# Mutations in a minibinder against a plant leucine-rich repeat protein

The target was a plant leucine-rich repeat-containing N-terminal domain protein from the 50 kb inversion clade, possibly a single domain of it.

Target sequence: MRLLFFYVFFVGLKPSLATNILGNETDVIALLRFKESISNDPYGVLSSWNASSHFCNWHGITCSIKHQRVQQLSLQQCQLHGTISPYIGNLSFLRTLNLASNSFYGEIPGR

Starting minibinder: MKKKFISAEFIIAYLVENGFLGMKNPEDVYAKLDEKTNILEIFNEDGRSIILDIDEEDKEEFLKELEKLSAEGKLKFLKN

Here is the predicted structure of the unmutated complex.
Amino acid sequence: MRLLFFYVFFVGLKPSLATNILGNETDVIALLRFKESISNDPYGVLSSWNASSHFCNWHGITCSIKHQRVQQLSLQQCQLHGTISPYIGNLSFLRTLNLASNSFYGEIPGR
Amino acid sequence: MKKKFISAEFIIAYLVENGFLGMKNPEDVYAKLDEKTNILEIFNEDGRSIILDIDEEDKEEFLKELEKLSAEGKLKFLKN
Repeated sequence: MRLLFFYVFFVGLKPSLATNILGNETDVIALLRFKESISNDPYGVLSSWNASSHFCNWHGITCSIKHQRVQQLSLQQCQLHGTISPYIGNLSFLRTLNLASNSFYGEIPGR
Repeated sequence: MKKKFISAEFIIAYLVENGFLGMKNPEDVYAKLDEKTNILEIFNEDGRSIILDIDEEDKEEFLKELEKLSAEGKLKFLKN
């Protein structure tokens, strides 16, 4: 269920206004799914990833100026532990993903 | 299939096969591993890139997977 749709429907906001608060819906969902896959964030770097601001202002996020879409996600050396959500693949404007010097792990995909 | 905690291998196999970052054209996708630092860079010709490190214990299997993907035409593995 889309949090943005629920917020717009339940509280009466226009979809365009809610998008301006959070940003592009596809990118927001991908980033929040990524945050959900993190089991430990000892420096609290992902605490800024919430609905109080546009995702372009979230820690580690750099957006394209023209499109306001995620262009760079850099969380190197953050001591993050967890898995990398496959939803990162939905960041269609992403040019650079830097997750070096963390403790990510994962399973080999089934075939 | 057995579960395995191989974060870098999971990312690469999943992302390459599913066209992450617009890498759906495998002829344009490159993988480079710095064997001194274990830093892997996967990039394409238009400048999209993924940068991450691999665990030393996974390195041999990871290299075999890169060789396999390169032989299948899914990326170009740049060896030192």

All structures and binding outcomes here were computed, and none rests on a measurement.

1. With K4Q and I6L in the binder's N-terminal loop, the complex was predicted to be about as stable as before. The starting design had no reliable placement on the target. In the variant, Gln4 lay against target Tyr105 and Leu6 against Gly106, but these contacts brought no clear advantage. The starting sequence remained the working design.

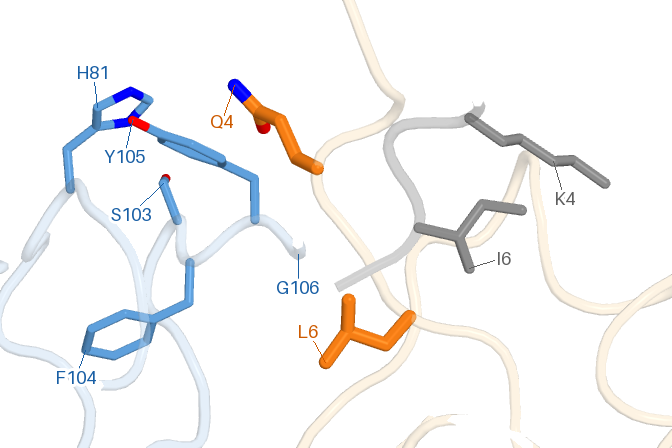
K4Q and I6L near target Phe104, Tyr105 and Gly106, with the old binder laid onto the new pose (old side chains gray, new ones orange, target residues blue). In every panel, a dashed line is a polar contact in that particular model; the text goes by what most predictions agree on, which may be fewer bonds.

2. F10M in the first helix and I50V in the third strand amounted to little change in predicted binding. Met10 rested on target Gly106, Glu107 and Ile108, and Val50 on Leu97. Both mutations exchanged one nonpolar side chain for another, and neither was kept.

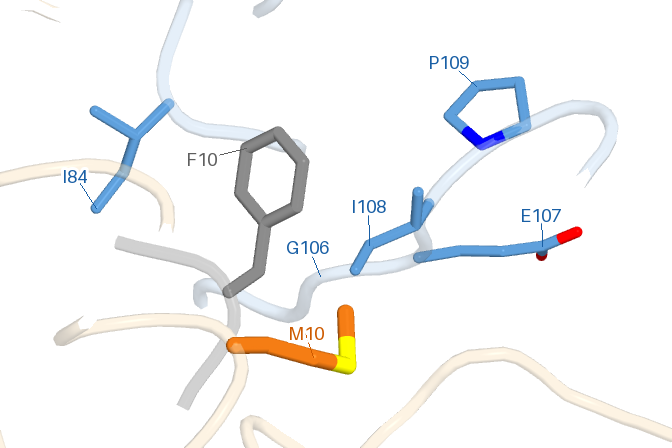
F10M beside target Gly106, Glu107 and Ile108.

3. K3M and D53L made the binder stick less tightly in the prediction. They replaced charges in the N-terminal loop and third strand with nonpolar groups. Neither the variant nor the working design docked convincingly, so no contact explained the decline.

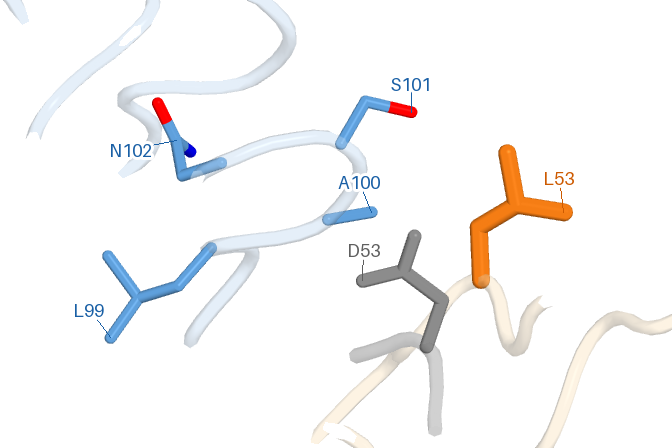
D53L beside target Leu99, Ala100, Ser101 and Asn102.

4. Following D46H, I50Q, L52M and D53E, predicted binding was reduced. These mutations lay in the third strand and the loop before it, and the binder's placement remained uncertain. Putting polar glutamine at the hydrophobic position 50 may have contributed, but this was not tested alone.

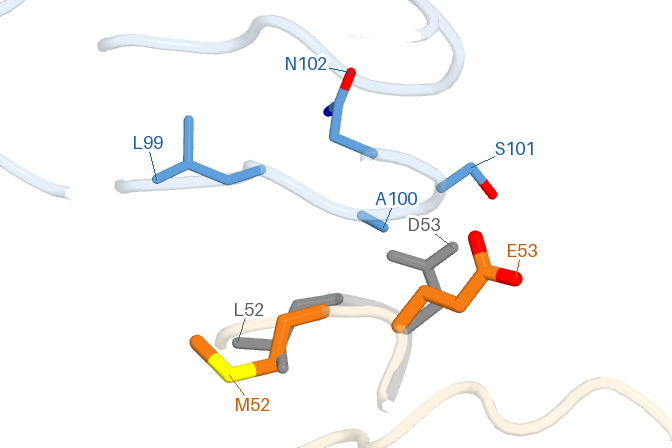
D53E and L52M near target Leu99 to Asn102, with the old binder laid onto the new pose.

5. Binding was modelled for F20S, R48Y, S49Y and I50Y, which together weakened it. The loop after the first helix lost an aromatic ring, while the third strand gained a run of bulky tyrosines. No dependable complex emerged from which to assign a cause.

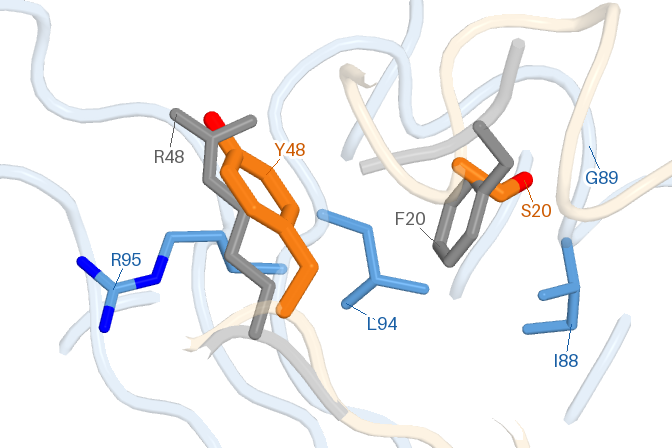
F20S and R48Y near target Ile88, Gly89, Leu94 and Arg95, with the old binder laid onto the new pose.

6. With F20Y and K68N, the complex was expected to be about as stable as before. Adding a hydroxyl to the loop aromatic and removing a charge from the second helix left the docking unresolved. Both mutations were dropped.

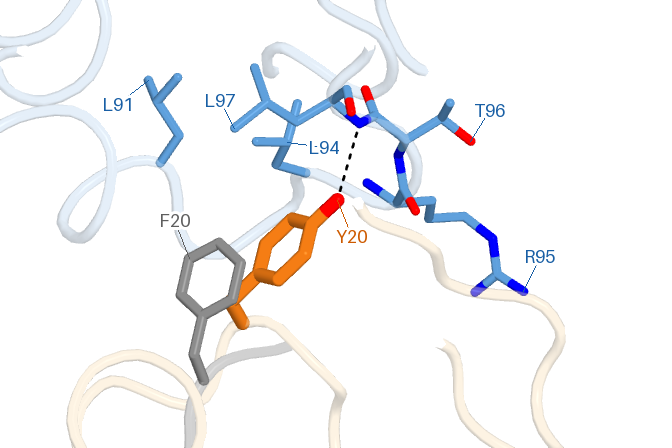
F20Y near target Leu91 and Leu94 to Leu97, with the old binder laid onto the new pose.

7. F5L and L52E represented a loss for predicted binding. The first shrank a hydrophobic residue in the N-terminal loop, and the second put a charge in place of a leucine in the third strand. Less nonpolar surface was a plausible cause, although no trustworthy contacts were available to support it.

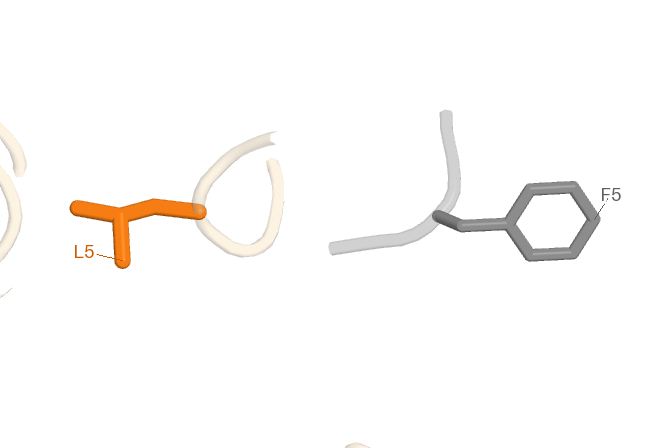
F5L, with the old binder laid onto the new pose and no target residue close enough to be drawn.

8. F10E, F20Y, I50E and L52M made the modelled binder hold the target less tightly. Glutamates replaced hydrophobic residues in both the first helix and the third strand, and such charges are generally costly to bury. The binding site was still undefined, so this explanation was tentative, and the starting sequence was retained.

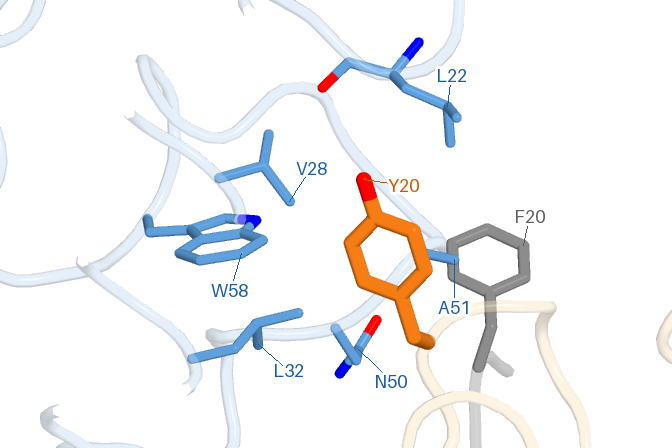
F20Y near target Leu22, Val28, Leu32 and Trp58, with the old binder laid onto the new pose.

9. Following N18F, F20I, S49K and D53S, predicted binding was greatly enhanced. The binder now adopted a well-defined position. Phe18 in the first helix lay against target Pro86, and Ile20 in the following loop against Ile88, matching nonpolar side chains to a nonpolar patch. In the third strand, Lys49 formed backbone-to-backbone hydrogen bonds with target Arg95 and Leu97 and leaned on Thr96, while Ser53 hydrogen-bonded to the backbone of Ser101. Strand pairing and hydrophobic packing probably reinforced each other, but no single mutation could be credited. All four entered the working design.

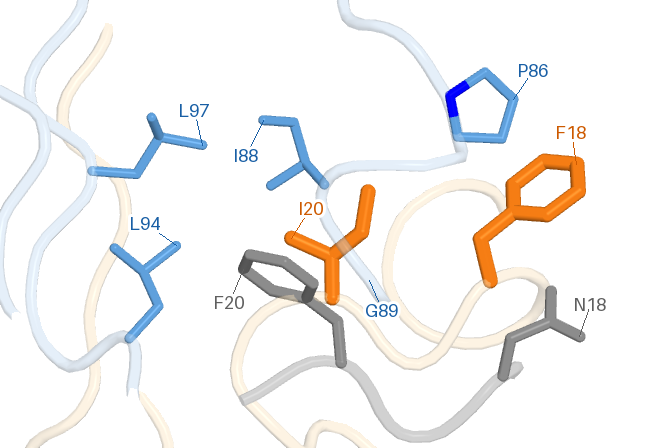
F20I and N18F beside target Pro86, Ile88, Gly89, Leu94 and Leu97.

10. Binding was computed for M23I and I50L, which together improved it. Loop position 23 had no persistent target contact with either side chain. Leu50 sat against target Leu97, as Ile50 had, and binder Met1 gained a backbone hydrogen bond to Glu107. Leucine may have fitted the strand interface better, although an indirect effect of Ile23 was also possible. Both mutations were carried forward.

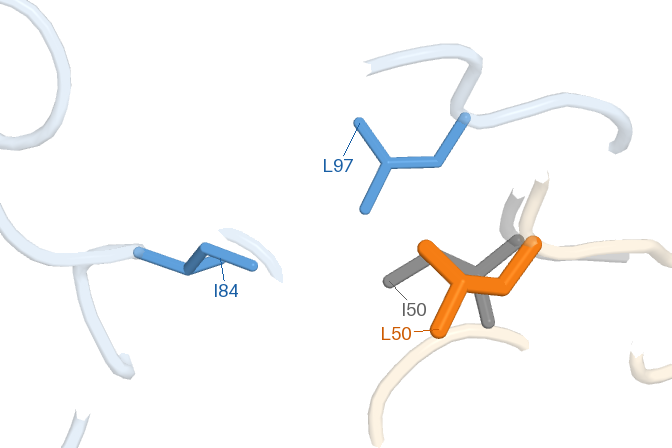
I50L beside target Ile84 and Leu97.

11. With F18L, R48V, L50M and L52I, the complex was predicted to be much less stable. Leu18 and Met50 still met target Pro86 and Leu97, respectively. Arg48 had hydrogen-bonded to the backbone of target Ser92 and lain along Arg95 despite their like charges, whereas Val48 only grazed Arg95 and Thr96. Ile52 merely brushed Leu99 and Ala100, where Leu52 had been seated against Leu99.

The binder shifted, gaining contacts from Ile6 to target Tyr105 and from Tyr14 to the Ser85 backbone. However, Met1 and Lys3 lost their hydrogen bonds to target Glu107 and Gly106, and Phe5 left Ile84. The β-branched residues at 48 and 52 may have lacked the necessary reach, and the working design was unchanged.

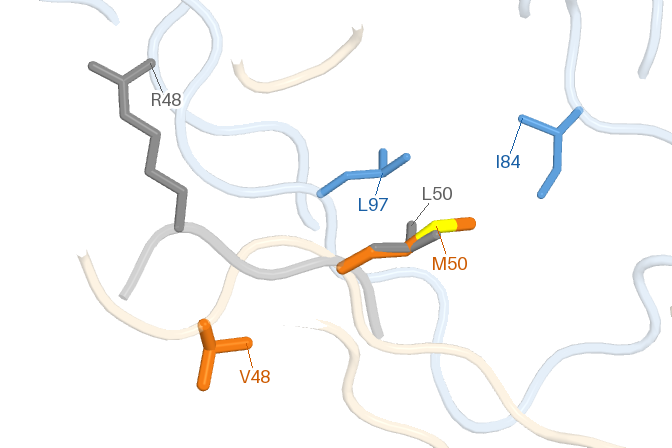
R48V and L50M, shown with target Ile84 and Leu97, with the old binder laid onto the new pose.

12. K3L, F10L, F18M and S53P were a large loss for predicted binding. The variant no longer docked reliably. Previously, Lys3 had paired with the backbone of target Gly106, Phe10 had covered Gly106 and Ile108, and Phe18 had met Pro86. Ser53 had touched Ala100 and hydrogen-bonded to Ser101. Proline lacks both serine's hydroxyl and a backbone NH and tends to distort strands, but removing two aromatic rings could equally have mattered.

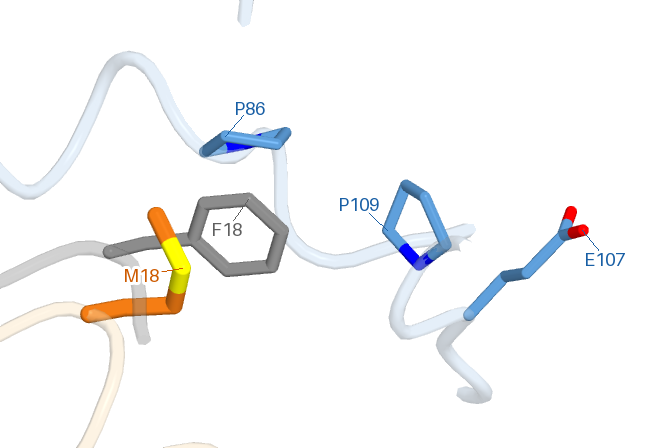
F18M near target Pro86, Glu107 and Pro109, with the variant laid onto the earlier design's pose.

13. K3A and F5I made the binder grip less tightly in the model. Ala3 preserved the backbone pairing with target Gly106, which therefore did not require lysine. Phe5 had spanned target Ile84, Phe104, Tyr105 and Gly106, whereas Ile5 reached only Phe104 and Tyr105. Binder Tyr14 also lost its packing against Gly106 and Ile108, and Met1 its bond to Glu107. A new salt bridge from binder Glu17 to target Arg111 evidently did not compensate. The broad ring at position 5 appeared to suit this surface better.

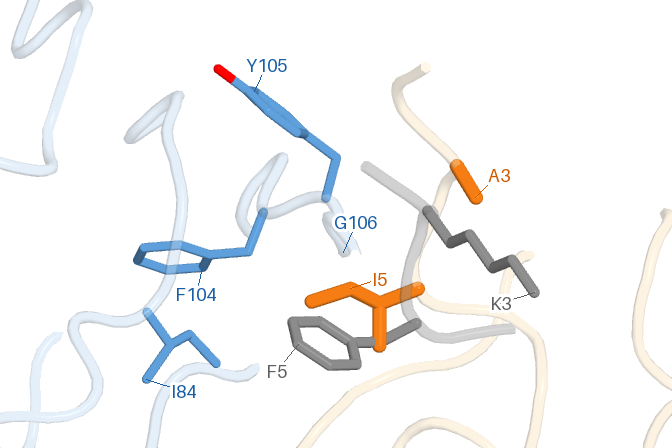
F5I and K3A beside target Ile84, Phe104, Tyr105 and Gly106.

14. Following E17I and I20L, predicted binding was sharply reduced. Glu17 in the first helix had rested against target Ile108, but Ile17 made no lasting contact despite being more hydrophobic. Leu20 met target Leu94 and Leu97 instead of Ile88. The N-terminal loop also lost its hydrogen bonds to Gly106 and Glu107 and its contact with Ile84. Side-chain shape seemed to matter more than hydrophobicity alone, though the two mutations were not separated.

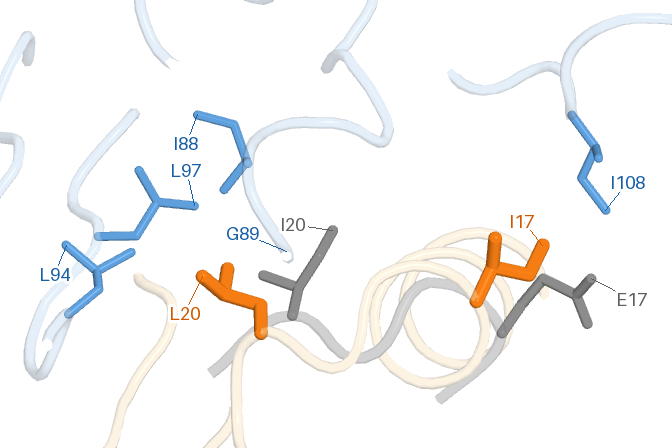
I20L and E17I with target Ile88, Gly89, Leu94, Leu97 and Ile108.

15. Binding was modelled for M1R and F18L, which hurt it severely. Arg1 did not keep the backbone hydrogen bond to target Glu107, despite offering a complementary charge. Leu18 stayed on Pro86 and binder Phe10 gained Pro109, but Tyr14 and Glu17 left target Ile108, and Leu21 left Arg95. Together with rounds 11 and 12, this suggested that the Phe18 ring helped seat the helix, although it was never replaced alone.

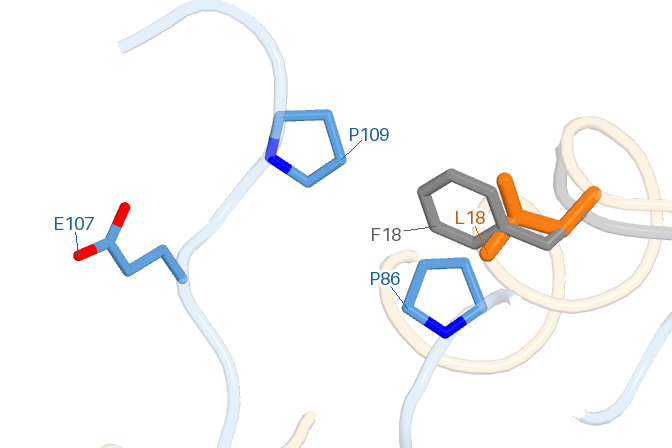
F18L near target Pro86, Glu107 and Pro109.

16. With K4L, E9D, A13R and I39E, the complex was expected to be far less stable. Lys4 had skimmed target Phe104 and Tyr105, whereas Leu4 settled against Ile108 in a shifted complex. Binder Met1 and Lys3 lost their hydrogen bonds to Glu107 and Gly106, and Phe5 left Phe104. In the first helix, position 9 stayed out of steady contact, and Arg13 lost the slight contact of Ala13 with target Ile108 and Arg111. Glu39 in the second strand grazed Ala100, as isoleucine had. Leu4 may have pulled the loop out of register, but the other mutations could not be excluded.

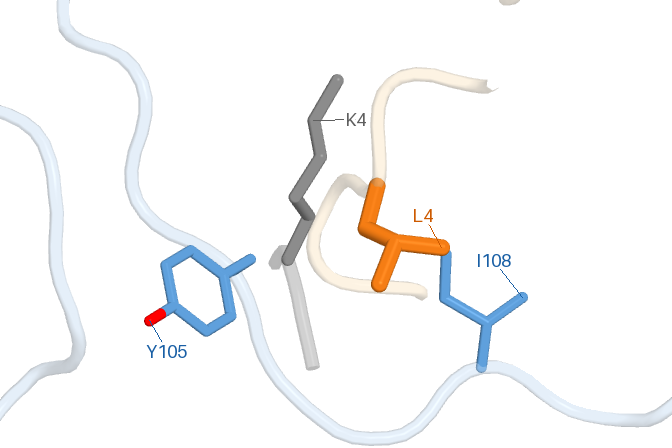
K4L near target Tyr105 and Ile108, with the old binder laid onto the new pose.

The best design overall came from round 10 and carried N18F, F20I, M23I, S49K, I50L and D53S. It had a confidently modelled interface and far better predicted binding than the start.

Final sequence: MKKKFISAEFIIAYLVEFGILGIKNPEDVYAKLDEKTNILEIFNEDGRKLILSIDEEDKEEFLKELEKLSAEGKLKFLKN

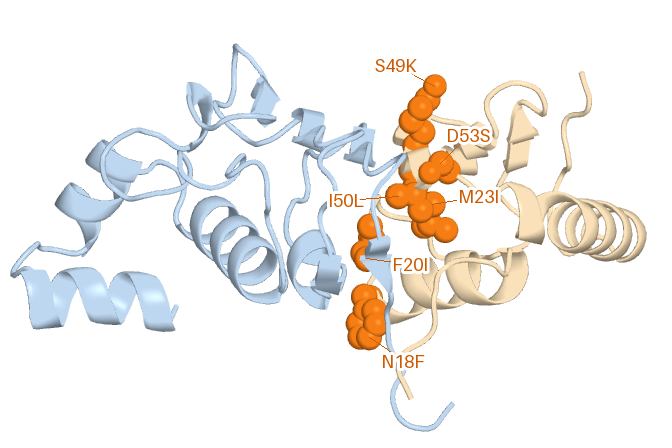
The whole final complex, with the target pale blue, the binder pale orange and side chains that differ from the start as orange spheres.

The predictions favored a binder strand paired with target Arg95 to Ala100 through the backbones of Lys49 and Ile51. Along it, they favored leucines at 50 and 52 against target Leu97 and Leu99, a long hydrogen-bonding side chain at 48 reaching Ser92, and a small polar one at 53 for Ser101. Beside the strand, binder Phe18, Ile20 and Leu21 supplied nonpolar cover for target Pro86, Ile88 and Leu94. Aromatic residues at 5, 10 and 14 covered target Ile84 and Phe104 to Ile108, supported by Glu17 and by backbone bonds from positions 1 and 3.

The predictions disfavored smaller replacements for the interface phenylalanines, β-branched residues at 48 and 52, proline at 53, and changes that dislodged the N-terminal loop. Because every round combined mutations, these preferences remained inferences from groups of changes.